The target was thiopurine S-methyltransferase from Gammaproteobacteria.

Target sequence: MEKDFWHERWQRNEIGFHRDTVHPALEKHWSAVSRDEPGPVLVPLCGKSLDMHWLARQGHKVVGVELDPGAVKAFFGEAGLAPDVDETGPLTSYSAGDITLFAGDFFDFDPPGRFDLVYDRAALIALPARMRPRYLAHLATLLQPGARGMLITLEYPQACMAGPPFSVLPEELKEVREFAFDCLARNDVLEAHPRFADKGLPWLNEAEYLLTSR

Starting binder sequence: GSSGSYLYYIFRVIYFSRMLAHLLKRSKSPEENAEEAIEFLEEKLGDELDEDEILELAADSLESLIDMADIMGEGDIAFLEAVKEAIEAEM

This is the structural model for those sequences.
């Protein structure tokens, strides 16, 4: 009974199509954020995000960085793609079509050239407050002055949940020297995430920002 | 101070939540995954943490992994919850 129950749930999750995992903010705002520039988009701490496929369909080369090579391999495997593997650089890269993923530590990622576009949905909120300035400083070294992007954050009372994902409040973003952040939307998402309400969060917002490199 | 100890614990949760994402395999039962997660943490921290502390860290690391997966709308919540449940059964 119990083994069969977990097997059935697991198979449903394994073969489920997750079209709904593309963030609505991309569809709504990306054309304005990117100003329809065709250049490569950097996706830090990208995991297996289906948003990368969406960005590629807009005509971008997509460059992701993900610590876990298992996640990188799963991304391509779930897409039915056989990536070309390049182990000659400091981080191993996996490429198929318009997507290249580097497996390794973001702080070791230092490719030739700089990006004009960035998408941060999972990176900043994955880091404790003490690490976020270092992350932003490193991100800035990878971007051209005036580079643009989209940042998605969570906002909640940090004392109510330890993280990750962490709360990143607007007051913290105002102190960042490397970037300007312009709020595009702020949405109450607590009802959409009952697991967080069950933990005692009194409120939970998702905020969407235009990020501009200075 | 106690805030210093809490901060080190949070860094361990972050680190191990990411390592467990790599370690856990859908081809294994939740119980097998739980056992391997516990053994991994014991290998890394057994000289510093007792058995109850290892179990607590494993469960908290999985909770963080599940929370990130939930926010990202990424696939394996039910599997991850089952692994966490198996760890909690040892507590």
């Amino acid at each position: 009974m119990e083994k069969d129950f977990w097997h059935e749930r697991w198979q449903r999750n394994e073969i489920g199509f997750h079209r709904d995992t593309v963030h609505p903010a991309l569809e709504k705002h990306w054309s304005a954020v990117s100003r329809d520039e065709p250049g490569p988009v950097l996706v830090p701490l990208c995991g297996k995000s289906l948003d990368m496929h969406w960005l590629a369909r807009q005509g971008h080369k997509v460059v992701g960085v993900e610590l876990d090579p298992g996640a990188v391999k799963a991304f391509f495997g779930e897409a039915g793609l056989a990536p070309d593997v390049d182990e000659t650089g400091p981080l191993t890269s996996y490429s198929a079509g318009d997507i290249t993923l580097f497996a390794g530590d973001f702080f070791d990622f230092d490719p030739p050239g700089r990006f004009d576009l960035v998408y941060d949905r999972a990176a900043l909120i994955a880091l404790p407050a003490r690490m976020r300035p270092r992350y932003l400083a490193h991100l800035a070294t990878l971007l051209q002055p005036g580079a643009r992007g989209m940042l998605i954050t969570l906002e909640y009372p940090q004392a109510c949940m330890a993280g990750p994902p962490f709360s990143v409040l607007p007051e913290e973003l105002k102190e960042v020297r490397e970037f300007a952040f312009d709020c595009l939307a702020r949405n109450d998402v607590l009802e959409a995430h009952p697991r967080f309400a069950d933990k005692g969060l009194p409120w939970l917002n998702e905020a969407e920002y235009l990020l501009t490199s200075r | 101070g106690s805030s210093g100890s809490y901060l080190y614990y949070i860094f361990r949760v972050i680190y191990f939540s990411r390592m467990l994402a790599h370690l856990l395999k859908r081809s294994k039962s939740p119980e097998e995954n739980a056992e391997e997660a516990i053994e991994f943490l014991e290998e890394k921290l057994g000289d510093e943490l007792d058995e109850d502390e290892i179990l607590e860290l494993a469960a908290d690391s999985l909770e963080s992994l599940i929370d990130m997966a939930d926010i990202m709308g990424e696939g394996d919540i039910a599997f991850l919850e089952a692994v966490k449940e198996a760890i909690e059964a040892e507590m």

All structures and effects on binding described here were computed, and none was measured.

The first variant combined I71M, M72L and E85Q and was predicted to impair binding relative to the starting design, which served as the initial reference. In the binder's third helix, I71 had rested against target L154, H193 and F196 while hydrogen bonding through its backbone to target R121. Methionine kept the packing and reached target P165, but the hydrogen bond disappeared, a possible source of the cost. L72 behaved like M72, and position 85 stayed clear of the target.

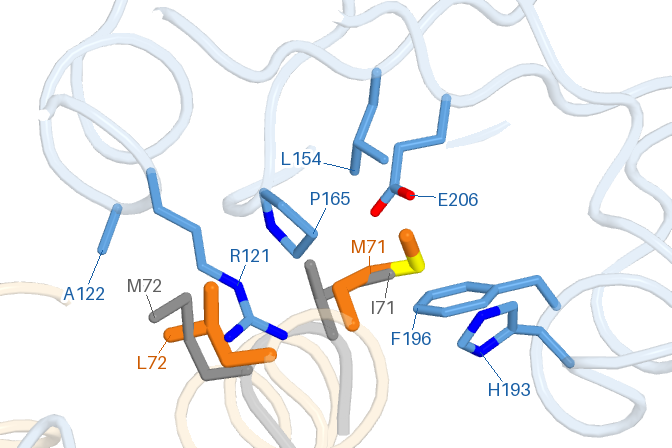
I71M and M72L near target R121, A122, L154, P165, H193 and F196, with old side chains gray, new ones orange and target residues blue. Throughout, dashed lines are the polar contacts of just the one model drawn; the text goes by what most predictions agree on, which may be fewer bonds.

With I10M, E63Q and I71L, binding was predicted to be greatly impaired. Binder I10 had lain against target F166, and binder E63 had formed salt bridges with target R195 and K199, which neutral glutamine cannot do. The variant could not be placed reliably on the target, so there were no new contacts to show which mutation mattered.

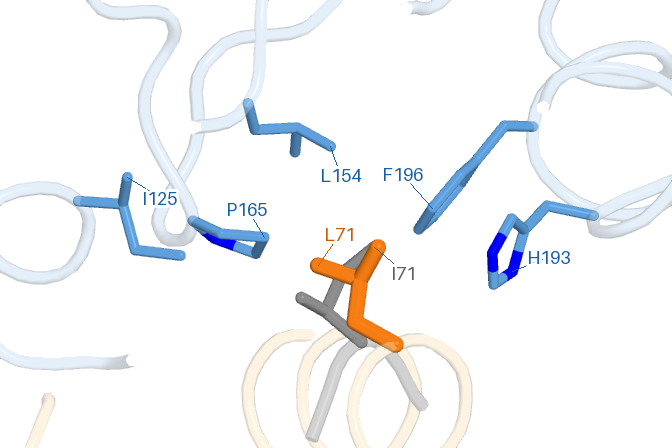
I71L with target I125, L154, P165, H193 and F196.

L7M, I10T and M72Q left predicted binding essentially unchanged, and the reference stayed. In the first helix, M7 kept the contact with target R130 and added P128, while the smaller T10 still met target F166. Q72 retained the backbone hydrogen bond to target R121 and the packing against A122. Positions 10 and 72 thus seemed able to accept polar side chains.

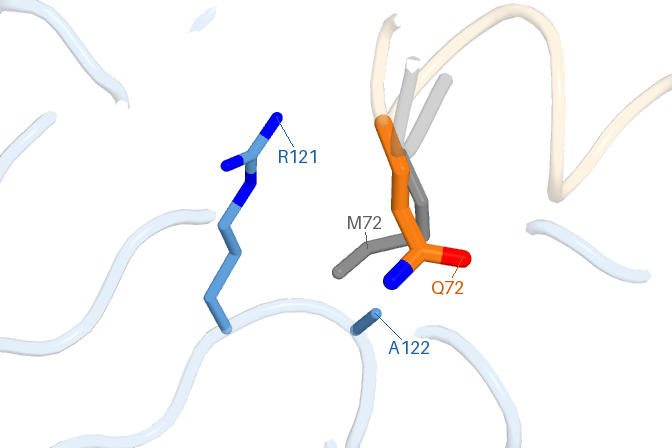
M72Q beside target R121 and A122.

The next variant, S3N, Y15L and M68F, was predicted to improve binding and became the reference. Binder M68 had packed only against target P165, whereas phenylalanine spanned A122, I125, A126, P164 and P165. A rigid, flat ring suits such a nonpolar patch, and filling it was the likeliest benefit. However, N3 and L15 also made new contacts, with target R130 and L67 respectively, so the credit could not be divided.

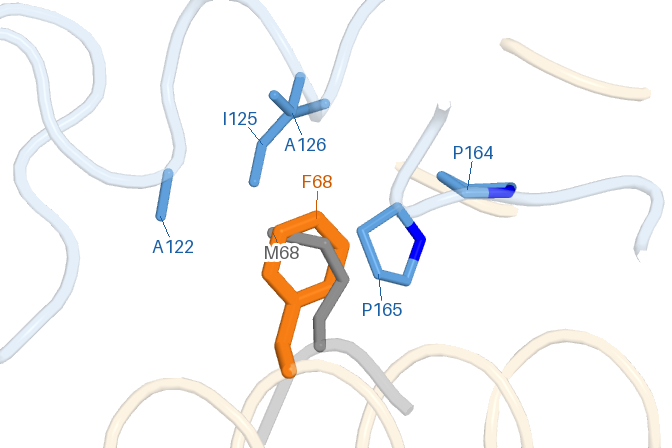
M68F among target A122, I125, A126, P164 and P165.

A large impairment of binding was predicted for R26T, F68N and M72F. The small, polar N68 only grazed target P165, giving up the patch that the ring had covered. F72 extended to target A122 and I125, but an aromatic group supplied from this position apparently did not compensate. Loop residue T26 also lost most of the arginine's contact with target W10, and binder I71 lost its hydrogen bond to target R121.

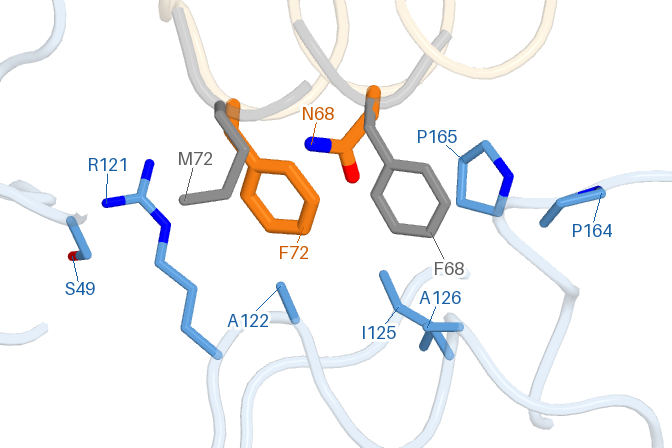
M72F and F68N with target R121, A122, I125, A126, P164 and P165.

K28I, S64Y and D76S were together predicted to impair binding severely. In the reference, binder S64 hydrogen bonded to the backbone of target P164. Tyrosine replaced that bond with simple packing, perhaps because its hydroxyl lies too far out to reach the same partner. The loop mutations were peripheral: I28 lost a faint contact with target W10, and S76 brushed target I15, G16 and F17.

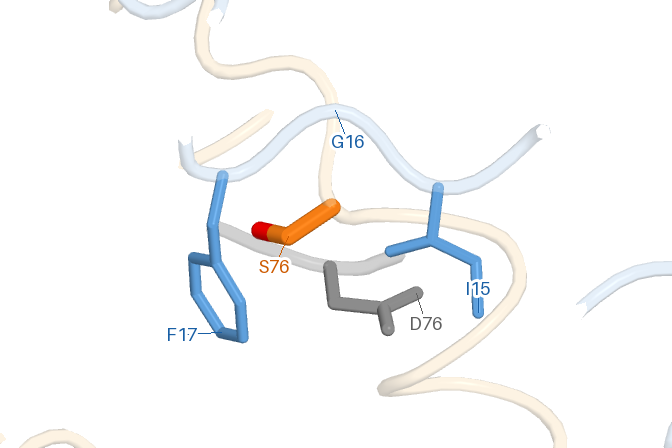
D76S near target I15, G16 and F17.

For R26E, K28E and I71G, the prediction was greatly impaired binding. Both charge reversals took the binder loop out of contact with target W10. Glycine left position 71 with only glancing contacts around target L154, P165 and F196, and no hydrogen bond to R121. The binder shifted, and its F68 lost target I125. Removing a hydrophobic anchor and putting a flexible residue in a helix could both have contributed.

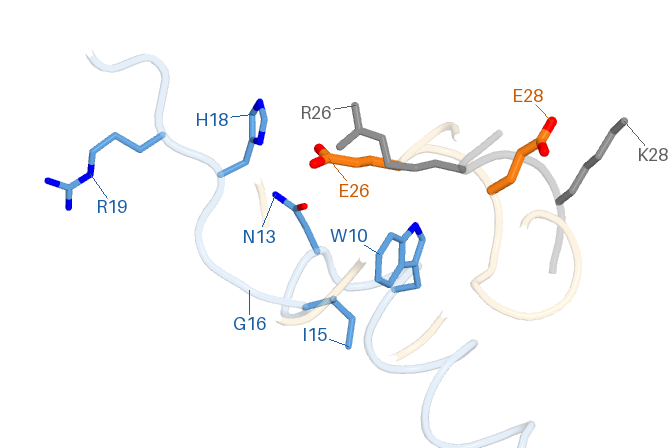
R26E and K28E near target W10, N13, I15, G16, H18 and R19.

Combining V13G, L15N and A69L was predicted to impair binding. Binder V13 had leaned on target P164, which glycine could not reach. N15 still met target L67, though an amide is a poorer partner for leucine, and position 69 made no lasting contact before or after. The binder moved, breaking the salt bridge from its D70 to target R195 and the hydrogen bond from its I71 to target R121.

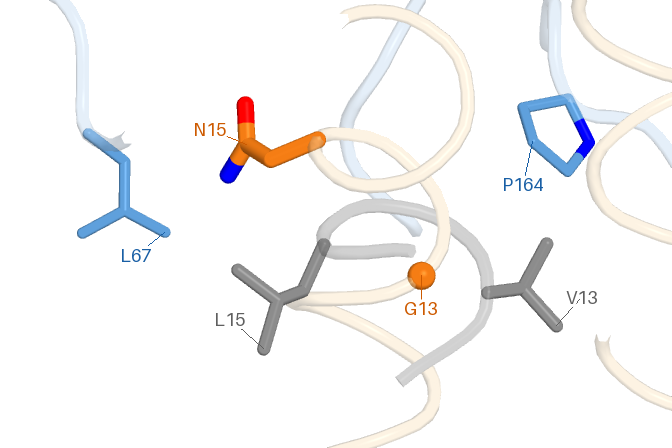
L15N and V13G with target L67 and P164.

F11Y, R12N and L62M were predicted to improve binding, and this variant took over as the reference. Binder F11 had only skimmed target L67, while tyrosine settled against it. Binder positions 12 and 62 had no persistent target contact in either form. The firmer aromatic packing was the only evident change at the interface, although indirect effects of the other mutations remained possible.

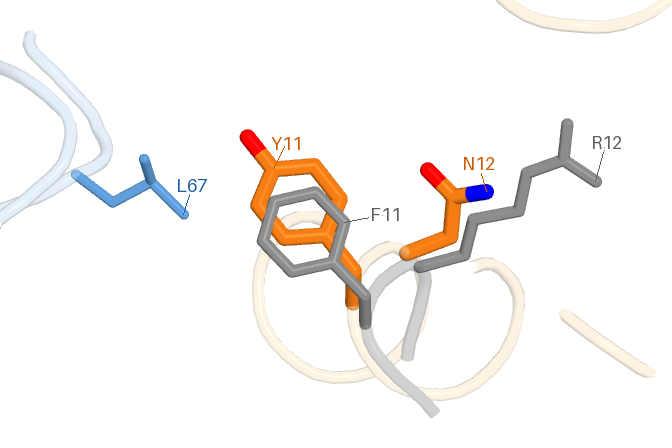
F11Y and R12N with target L67.

The variant carrying N3S, Y11F and S64G was predicted to impair binding. Position 3 remained in light contact with target R130, while the restored F11 lay against target M131 instead of L67. Glycine at 64 had no hydroxyl to offer the backbone of target P164. Binder I14 gained contacts with target P128 and F166, but these seemingly did not offset the losses.

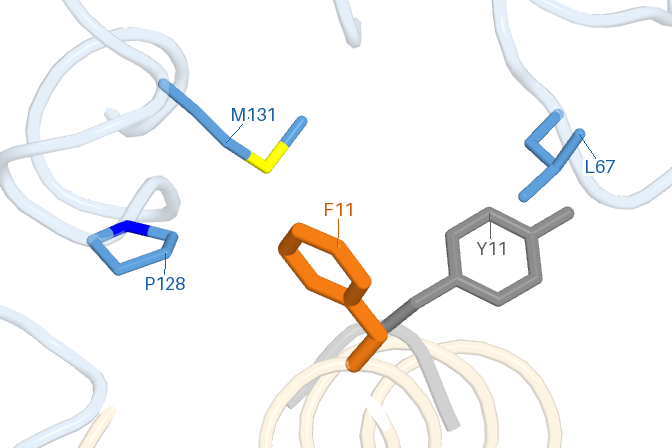
Y11F with target L67, P128 and M131.

Impaired binding was also predicted for Y6M, S64T and E81A. Threonine kept a hydroxyl at 64, yet it packed against target P164 without forming the serine's hydrogen bond, perhaps because branching restricted its orientation. In the fourth helix, A81 gave up the salt bridge to target R195. M6 lost the tyrosine's slight contacts with target P128 and F166.

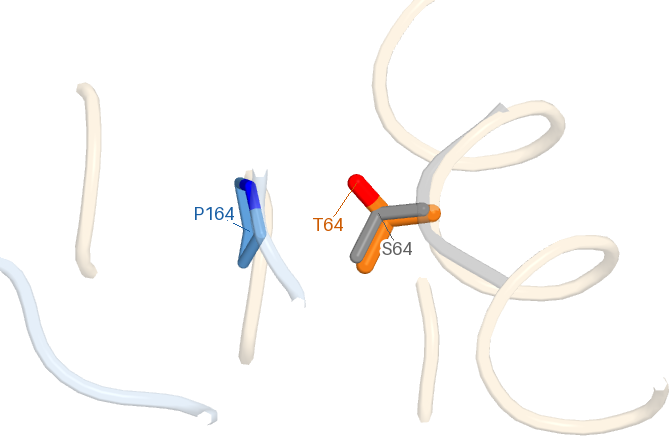
S64T beside target P164.

R26F, I71M and M72V were predicted to impair binding substantially. F26 lay against target W10, and V72 kept the contact with target R121. M71, however, met target I125 and L154 while losing P165, F196 and the hydrogen bond to R121, which methionine had also lacked in the first variant. The binder shifted and its Y11 left target L67, suggesting a poorer fit across the interface.

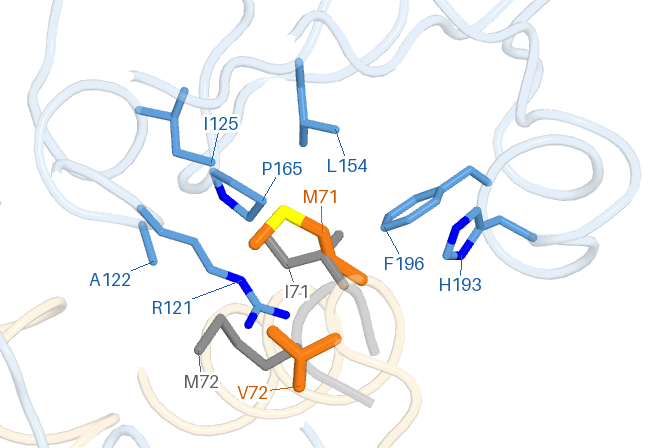
I71M and M72V with target R121, I125, L154, P165 and F196.

With R18W, H22S and I71Y, the prediction was a severe impairment of binding. Binder R18 had formed a salt bridge with target E66 and a hydrogen bond to the backbone of L45, and binder H22 had hydrogen bonded to target D68. W18 merely rested against D68, and S22 hardly reached target G70. Y71 found a hydrogen bond to target E206 but lost the one to R121. The binder was displaced, with its V13 and S64 losing their hold on target P164.

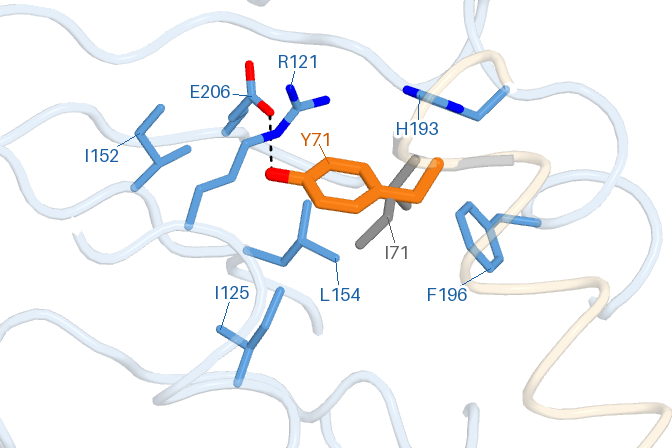
I71Y with target R121, I125, L154, F196 and E206.

L7G, F68W and D70N were likewise predicted to impair binding greatly. G7 lost the leucine's contact with target M131. W68 covered most of the phenylalanine's patch but missed target P164, and binder I71 came away from target P165, so the larger ring may have fitted less well. N70 preserved the hydrogen bond to target H193 but lacked the charge for a salt bridge with R195.

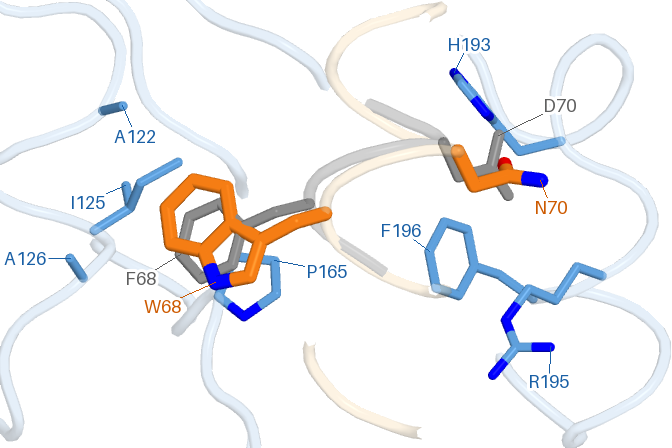
F68W and D70N with target A122, I125, A126, P165, H193, R195 and F196.

Binding was predicted to be strongly impaired by R18Y, D67N and E81V, each of which removed a charge. Y18 touched target E66 without pairing with it, and V81 scarcely reached target R195. N67 hydrogen bonded to target R195 and the backbone of P164, but lost the aspartate's salt bridges to R195 and K199, while binder S64 lost its own bond to P164. Neutral contacts appeared to be poor substitutes for these ion pairs.

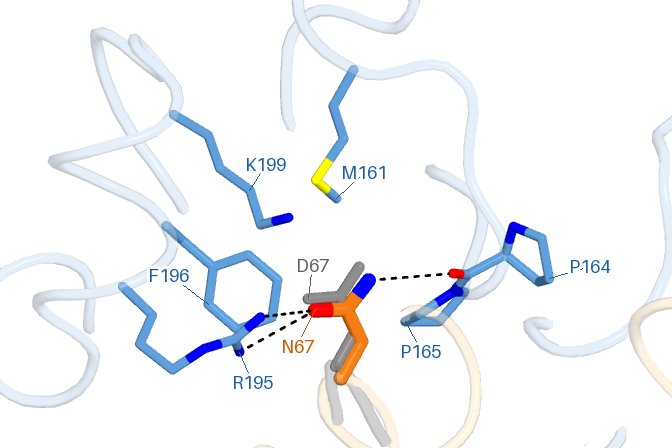
D67N with target P164, P165, R195, F196 and K199.

L7F, R18H and H22I gave a variant predicted to impair binding. The shorter H18 only brushed target E66 and D68, without the arginine's salt bridge or backbone hydrogen bond. I22 lay against target G70 and A71 but could not hydrogen bond to D68. F7 traded target M131 for P128 and R130, and binder Y11 lost target L67. Added nonpolar contact apparently did not repay the polar interactions lost.

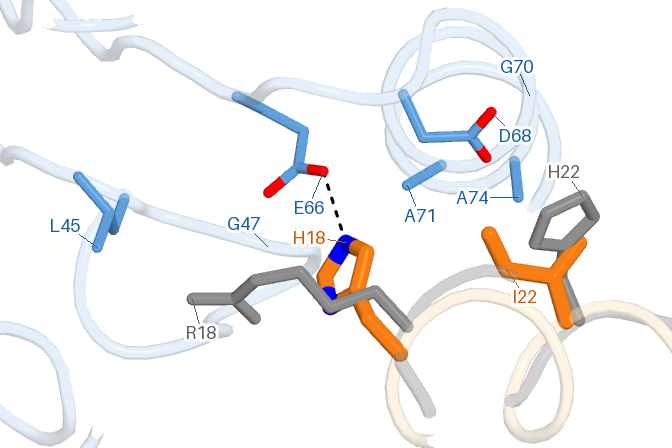
R18H and H22I with target L45, E66, D68, G70 and A71.

S2Y, M19L and F68L were predicted to impair binding by a wide margin. Y2 only grazed target R130, and L19 met target D68 as methionine had. L68 kept just P165 of the target's nonpolar patch, and binder I71 lost its contact with that proline. This was the clearest sign that position 68 needed the reach and shape of the ring as well as hydrophobicity.

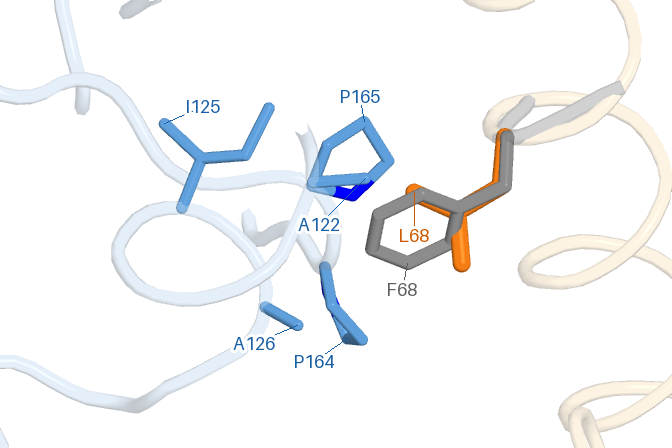
F68L with target A122, I125, A126, P164 and P165.

The best design was therefore the F11Y, R12N and L62M variant, which also carried S3N, Y15L and M68F. It was predicted to bind far better than the starting design, and its interface was modelled with confidence.

Final binder sequence: GSNGSYLYYIYNVILFSRMLAHLLKRSKSPEENAEEAIEFLEEKLGDELDEDEILELAADSMESLIDFADIMGEGDIAFLEAVKEAIEAEM

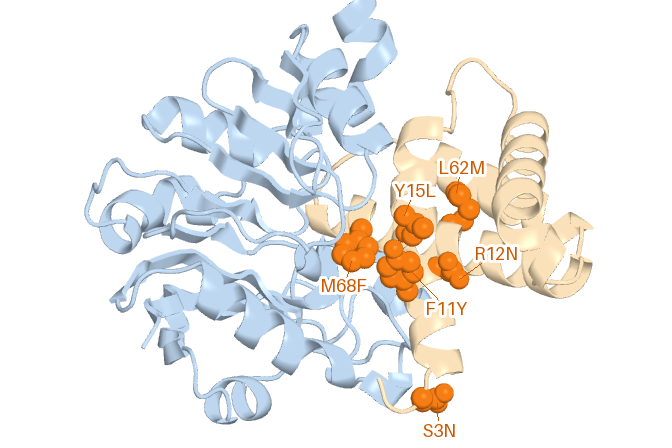
The final complex, with the target pale blue, the binder pale orange and side chains that differ from the start as orange spheres.

The mutations always came in groups, so preferences at single positions remain inferences. The predictions favored a hydrophobic center on the binder's third helix, with F68 covering target A122, I125, A126, P164 and P165, and I71 against target L154, P165 and F196, its backbone bonded to R121. Beside these, they favored a small hydroxyl, S64, for the backbone of target P164, and acidic residues at binder positions 63, 67, 70 and 81 facing target R195 and, for 63 and 67, K199.

On the first helix, the predictions favored Y11 and L15 against target L67, a long cationic R18 for target E66, and a hydrogen-bonding H22 for target D68. Binder positions 7, 10 and 72 tolerated some variation. They argued against neutralizing the charge pairs, putting glycine at contact positions, or replacing S64, F68 or I71, even with close chemical relatives.